Scientist: The target is the farnesoic acid O-methyl transferase domain-containing protein from Patella caerulea.

Target sequence: MVSMYNSWITFTVCCMVLTKCEIIYLGASSPYMEFRNIEQQESKLVWIKGCKDGVVGLFESVNISSLVFELVIGGWGNTITAIRIHSPINSQVYARDKMLMLIPNEYTPFWIKWTRTTVYIRPGTIDNNGPVIQWTRNDTISIRYMAFRTGTQCPLKYALDLSCSRVDVTRHA

Starting minibinder: MIVLRVEITPDDWEAIRRMADHEDVFDIAARRDPDRVGGIDRDEYVLDGWRLVEEDGRYFVQVTFSRVDDPR

A model of the two together, with the target as the first chain:
């Protein structure tokens, strides 16, 4: 007899597993997907594995039109990381850096921080003391969601916690 | 900084507007204006801005290239 206890036990185990590492896998040419509510956060550590074009969007709502910052990590053939503002009729890069790049076949950490006006991207190592690139808008915004997309050539994996990287490395070794 | 205004077709305009991966805007602009846009030295310049413009019933994309080492 399948009992309510079996359902309860299964649900409890699923909930405990849901507190584990979260990995988002996107094929090439993926639109913005996998919206995560970050309203109660001021920063997020994002690990990215792929050859180029790790794109992270910061949004005021789950509507794609509410994009307020677009973070292109390892863009331009994995030679530039940039902050840009994008709409259907206009796109403009506001900050670029040549030192933040993806490392082939490895998860690379990026610490992303935001305020009501500004976004920051820096390496996600504990020893980094300042932002590598940042951009401040002229208006006040309310960042509530983070979502992910890819460019046209490379699938990507996004890991949203440090523990994800450790688990992945153990399995790979 | 190099700013070029390139006349495009209504189909190009709608493609950029609806599903523009802004990474593909260079390809459209270079196809329409291979001498000016295709002549950009991509080792020294990066496409870092574009804007759709409609003027007198004609459609354009204005593309902006900056030097790769420009801190902006």
């Amino acid at each position: 007899m399948v009992s309510m206890y079996n359902s309860w036990i299964t649900f409890t185990v699923c909930c405990m597993v849901l507190t584990k590492c979260e990995i988002i896998y996107l094929g090439a040419s993926s639109p913005y997907m996998e919206f995560r509510n970050i309203e109660q956060q001021e920063s997020k550590l994002v690990w990215i594995k792929g050859c180029k074009d790790g794109v992270v969007g910061l949004f005021e709502s789950v509507n794609i039109s509410s994009l307020v910052f677009e973070l292109v990590i390892g863009g331009w053939g994995n030679t530039i990381t940039a902050i840009r503002i994008h709409s259907p009729i206009n796109s403009q890069v506001y900050a670029r850096d040549k030192m933040l790049m993806l490392i082939p076949n490895e998860y690379t950490p990026f610490w992303i921080k935001w305020t009501r006006t500004t976004v920051y991207i820096r390496p996600g190592t504990i020893d980094n003391n300042g932002p590598v690139i940042q951009w401040t808008r002229n208006d006040t915004i309310s960042i509530r969601y983070m979502a992910f997309r890819t460019g046209t050539q490379c699938p990507l994996k996004y890991a949203l916690d440090l523990s994800c990287s450790r688990v992945d490395v153990t399995r790979h070794a | 900084m190099i700013v070029l205004r390139v006349e495009i077709t209504p189909d190009d305009w709608e493609a950029i507007r609806r599903m523009a991966d802004h990474e593909d805007v260079f390809d459209i602009a270079a196809r329409r204006d291979p001498d000016r846009v295709g002549g950009i030295d991509r080792d020294e310049y990066v496409l870092d801005g574009w804007r759709l413009v409609e003027e007198d019933g004609r459609y354009f994309v204005q593309v902006t290239f900056s030097r790769v080492d420009d801190p902006r």

All structures and binding changes here are computed predictions, not measurements.

What does the binder substitution Leu52→Phe do?

Colleague: Predicted binding is about the same. Either residue, on the binder's second strand, packs against target Ile89 and shares a backbone hydrogen bond with it. Binder Arg51 gains contact with target Asn90, but the starting design remains the reference.

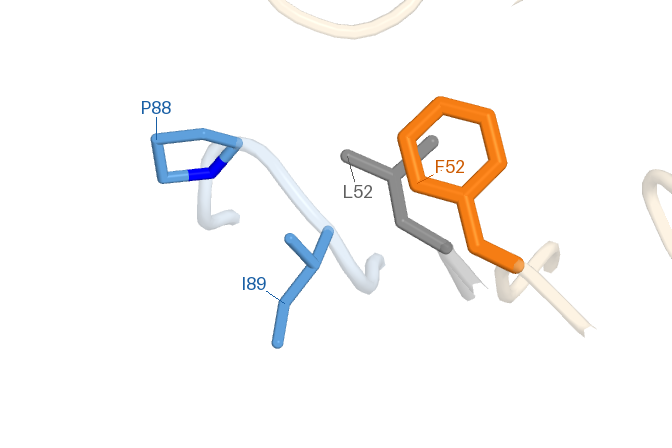
Leu52→Phe beside target Pro88 and Ile89, with the old side chain gray, the new one orange and target residues blue. Dashes in these pictures mark polar contacts in a single prediction; the text follows the consensus of the predictions, so the two can differ.

Scientist: What about Gly49→Thr with Asp70→His?

Colleague: That pair is expected to hurt. Gly49 grazes target Ser91 and Gln92, while loop residue Asp70 has a backbone hydrogen bond with target Arg96. The candidate cannot be placed reliably, and either substitution could be responsible.

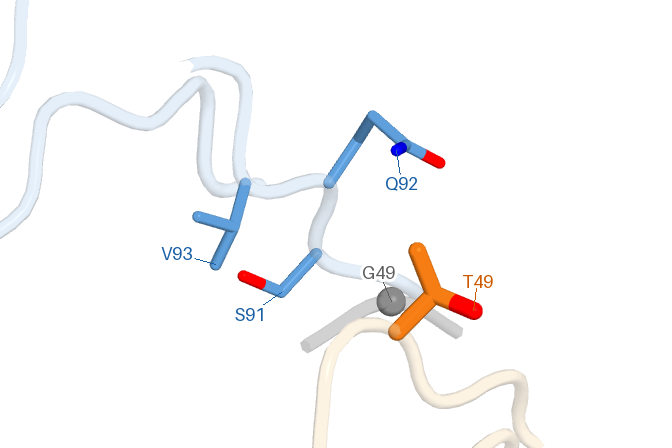
Gly49→Thr with target Ser91, Gln92 and Val93.

Scientist: And Gly49→Leu with Arg67→Met?

Colleague: No real change is expected. Leucine now rests against target Gln92, suggesting room for a side chain there. Position 67, on the third strand, only brushes target Arg96 either way.

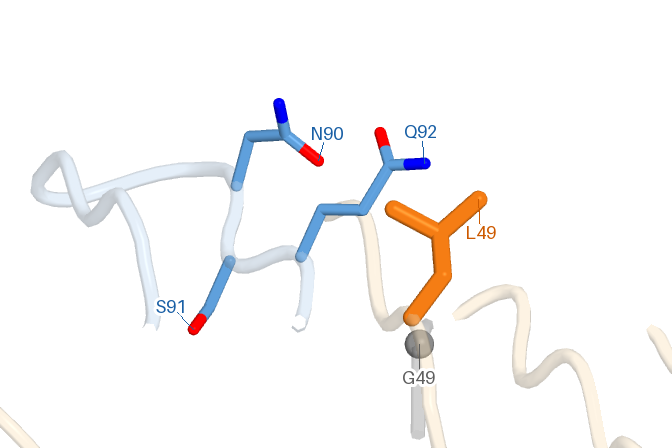
Gly49→Leu with target Asn90, Ser91 and Gln92.

Scientist: How do Asp48→Tyr and Arg72→Val fare?

Colleague: This candidate is predicted to bind far more weakly. In the reference, Asp48 pairs its backbone with target Val93 and forms a salt bridge with target Arg96, while terminal Arg72 contacts target Val93 and Tyr94. The new arrangement is uncertain, but tyrosine cannot keep that salt bridge, which may contribute.

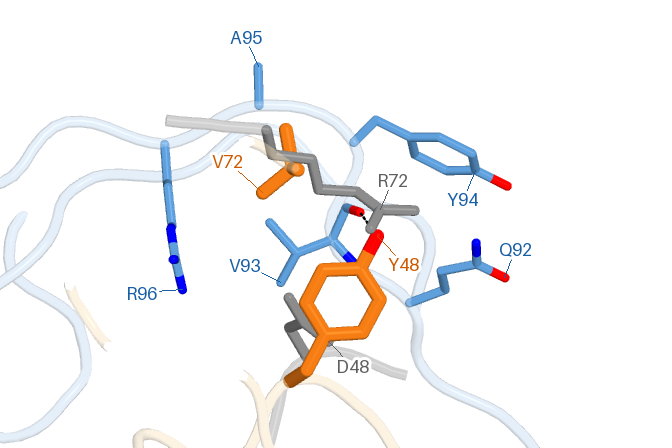
Asp48→Tyr and Arg72→Val along target Gln92 through Arg96.

Scientist: What does Arg17→Val do in the first helix?

Colleague: It is expected to make little difference. Arginine only skims target Pro88 and Ile89, and valine skims Pro88, so there seems little to lose.

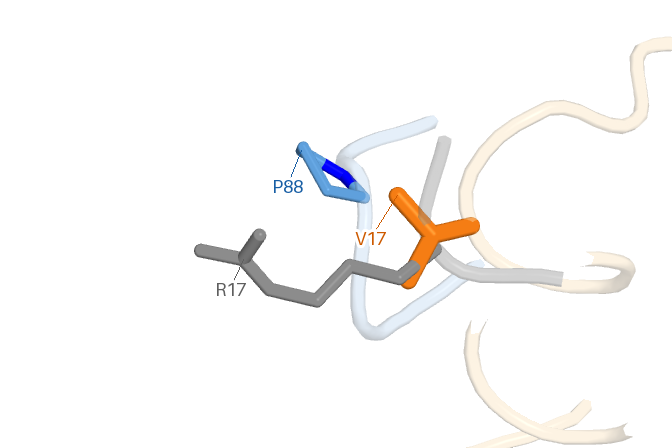
Arg17→Val near target Pro88.

Scientist: And Trp50→Leu, on the second strand?

Colleague: That is expected to hurt badly. Tryptophan lies across target His86, Pro88, Ile89, Asn90 and Ser91, pairing its backbone with Ser91. No dependable binding mode emerges with leucine, which is probably too small to replace the broad aromatic ring.

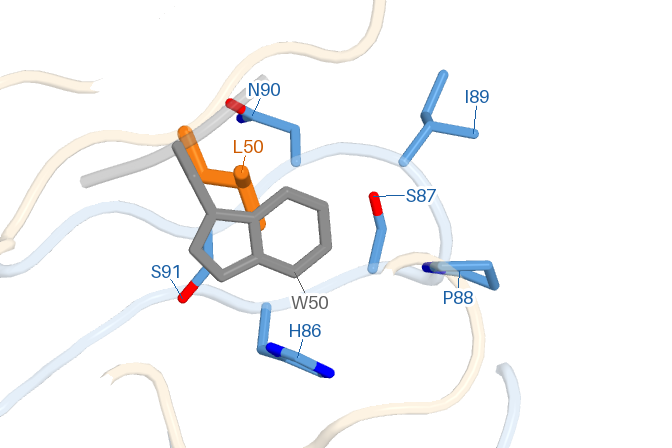
Trp50→Leu with target His86 through Ser91.

Scientist: What happens with Arg17→Trp plus Arg72→Glu?

Colleague: The candidate is expected to be a much weaker binder, with no clear placement. Tryptophan might crowd target Pro88, which Arg17 only grazes. Glutamate reverses the charge of a residue contacting target Val93 and Tyr94. The effects cannot be separated.

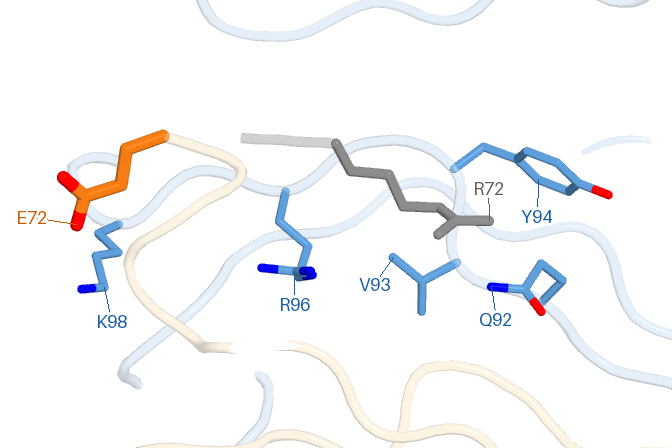
Arg72→Glu near target Val93, Tyr94, Arg96 and Lys98.

Scientist: How about Leu47→Tyr?

Colleague: Predicted binding holds steady. This strand position trades a backbone hydrogen bond with target Trp76 for a glancing contact, and the ring finds no substantial packing.

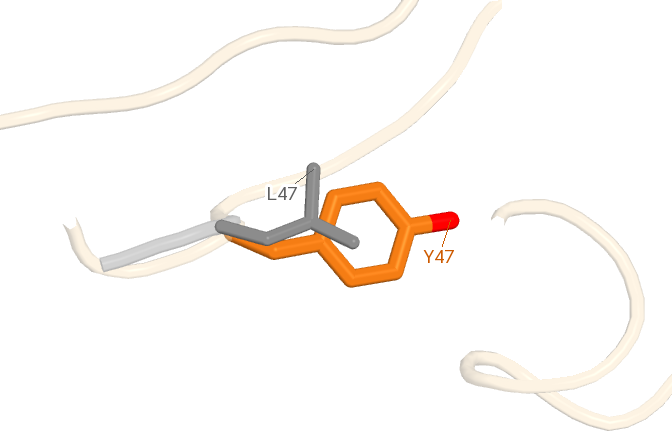
Leu47→Tyr on the binder.

Scientist: And Glu23→Ile, in the second helix?

Colleague: It is expected neither to help nor to hurt. Neither residue keeps a consistent contact with the target in these designs.

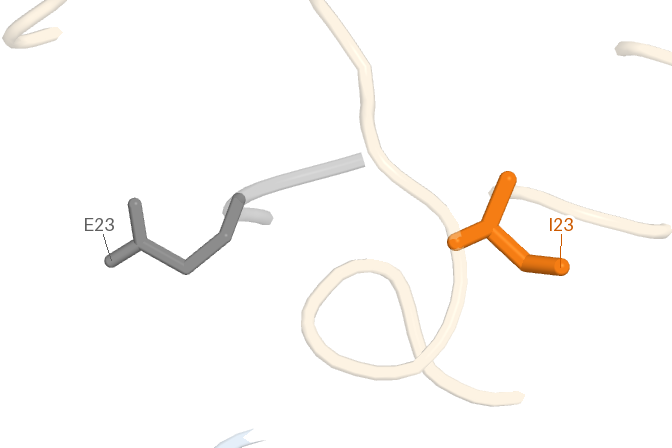
Glu23→Ile on the binder.

Scientist: What comes of Ile16→Lys with Arg67→Tyr?

Colleague: The candidate is predicted to bind more weakly. Ile16, in the first helix, lightly touches target Pro88, as Arg67 does target Arg96. Such marginal contacts don't explain the loss, and the new geometry is unresolved.

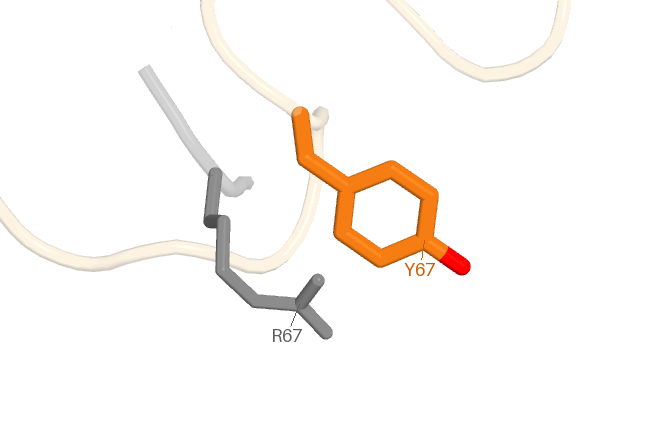
Arg67→Tyr on the binder.

Scientist: What about Asp48→Asn with Ser66→Trp?

Colleague: Together they are expected to hurt. Asparagine keeps aspartate's shape but lacks the charge that pairs with target Arg96. Tryptophan adds bulk on the third strand, where serine just reaches that same arginine. Without a trustworthy structure, either explanation is plausible.

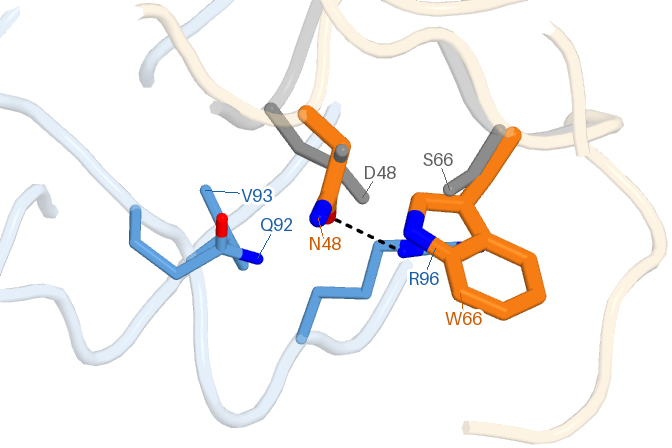
Asp48→Asn and Ser66→Trp with target Gln92, Val93 and Arg96.

Scientist: And Asp24→Ser with Val68→Thr?

Colleague: This is expected to be a weaker binder. Helical Asp24 scarcely meets target Thr152, and loop residue Val68 brushes target Arg96 and Lys98. The candidate's position is uncertain, and those contacts offer no clear cause.

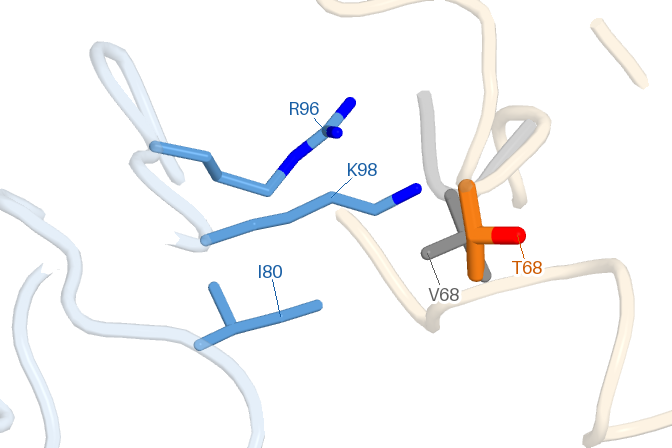
Val68→Thr near target Ile80, Arg96 and Lys98.

Scientist: What does Asp70→Glu do?

Colleague: It is expected to help, and this candidate becomes the reference. The backbone hydrogen bond with target Arg96 persists. A longer acidic side chain might better suit the positive charge nearby, though no new contact confirms that.

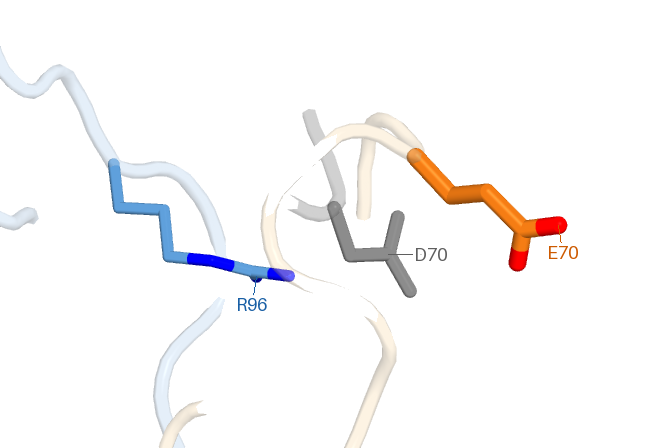
Asp70→Glu beside target Arg96.

Scientist: How does Val46→Ala fare on that background?

Colleague: Predicted binding is essentially unchanged, so valine stays. On the second strand, valine packs against target Trp76, Ile80 and Arg96, whereas alanine keeps only Trp76. The binder shifts, bringing its Val68 onto Trp76 and its Asp21 away from the like-charged target Asp53, but losing hydrogen bonds to target Thr152 and Arg96. These changes may cancel.

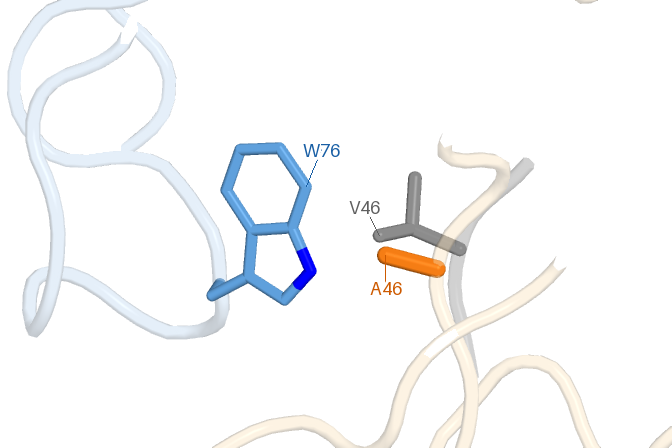
Val46→Ala beside target Trp76.

Scientist: And Asp48→Trp?

Colleague: That candidate is predicted to bind much more weakly, and has no reliable placement. Aspartate sits against target Val93 and pairs with the charge of target Arg96. A bulky neutral ring forfeits the salt bridge and may disturb the strand pairing. Here the loss traces to position 48 alone.

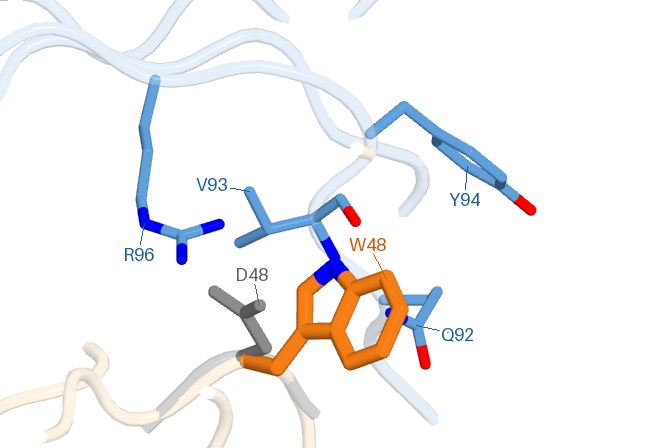
Asp48→Trp with target Gln92, Val93, Tyr94 and Arg96.

Scientist: What about Gly49→Ala with Arg72→Val?

Colleague: This candidate is predicted to bind far more tightly, and both substitutions join the reference. Alanine packs against target Gln92, which glycine hardly reaches. Where arginine rests only on target Tyr94, valine nestles against Val93, Tyr94, Ala95 and Arg96. Elsewhere, binder Glu23 gains a salt bridge to target Lys52 and binder Arg51 meets target Asn90, while binder His22 loses its hydrogen bond to target Arg84.

Closer packing plausibly explains the gain, though neither substitution can take sole credit. It also suggests that tyrosine is the problem in the earlier pairing of Asp48→Tyr with Arg72→Val.

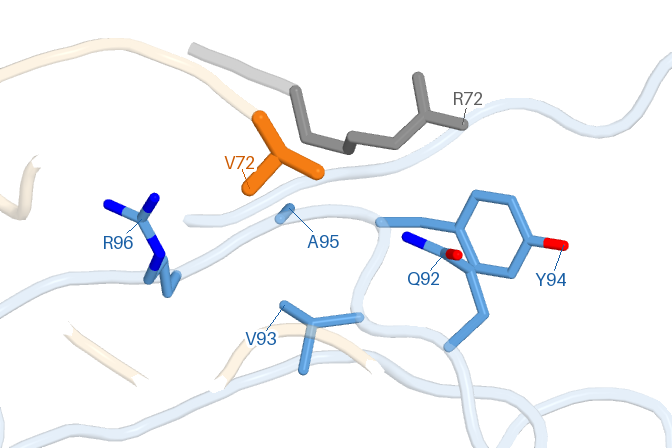
Arg72→Val along target Gln92 through Arg96.

Scientist: How do Asp48→Leu and Val72→Asn compare with that?

Colleague: They are expected to hurt severely. Leucine cannot form the salt bridge to target Arg96, and polar asparagine may fit poorly where valine packs along target Val93 through Arg96. The new complex is too uncertain to show which matters more.

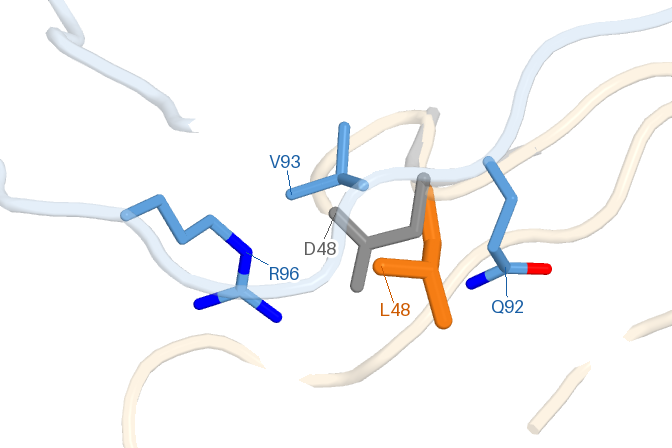
Asp48→Leu with target Gln92, Val93 and Arg96.

Scientist: And Gly39→Ala, in a loop?

Colleague: It is expected to give a stronger binder, and is kept. Neither residue has a lasting target contact, so the interface doesn't explain the gain. Alanine may restrict the loop's flexibility, but that is conjecture.

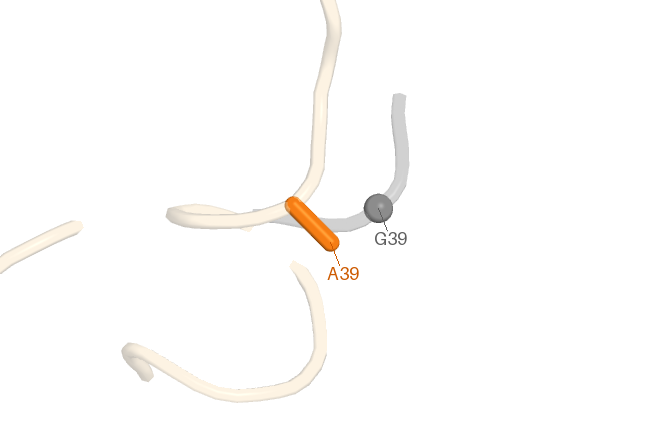
Gly39→Ala on the binder.

Scientist: Which design comes out best overall?

Colleague: The one carrying Gly39→Ala, Gly49→Ala, Asp70→Glu and Arg72→Val. It is predicted to bind far more tightly than the starting design, with a confidently modelled interface.

Its sequence: MIVLRVEITPDDWEAIRRMADHEDVFDIAARRDPDRVGAIDRDEYVLDAWRLVEEDGRYFVQVTFSRVDEPV

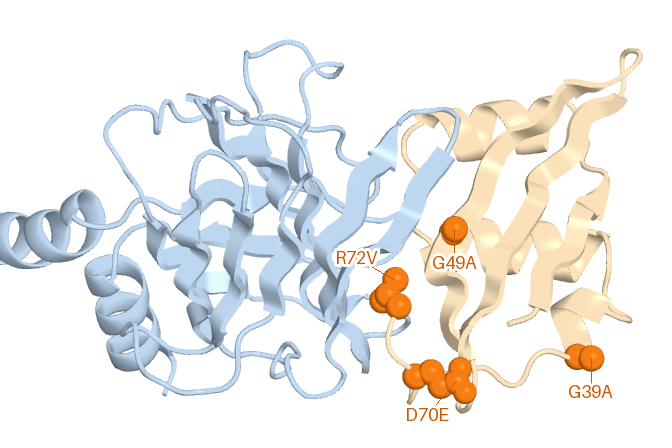
The whole final complex, with the target pale blue, the binder pale orange and side chains that differ from the start as orange spheres.

Scientist: So what does this target want from a binder?

Colleague: The predictions favor a strand whose positions 48, 50 and 52 pair with the backbone of target Val93, Ser91 and Ile89. On it, they favor a compact negative charge, Asp48, facing target Arg96, and a broad aromatic ring, Trp50, covering target Pro88 through Ser91. Replacing either is best avoided, since every candidate that does so is predicted to bind more weakly.

Around that core, the predictions prefer small nonpolar Ala49 and Val72 together, packing along target Gln92 through Arg96, plus glutamate at binder position 70 and alanine at 39. Binder positions 17, 23, 46, 47 and 52 tolerate the single substitutions tried, without predicted gain. Light contact is no guarantee of freedom, though: the paired substitutions at 16 and 67, and at 24 and 68, are both expected to hurt.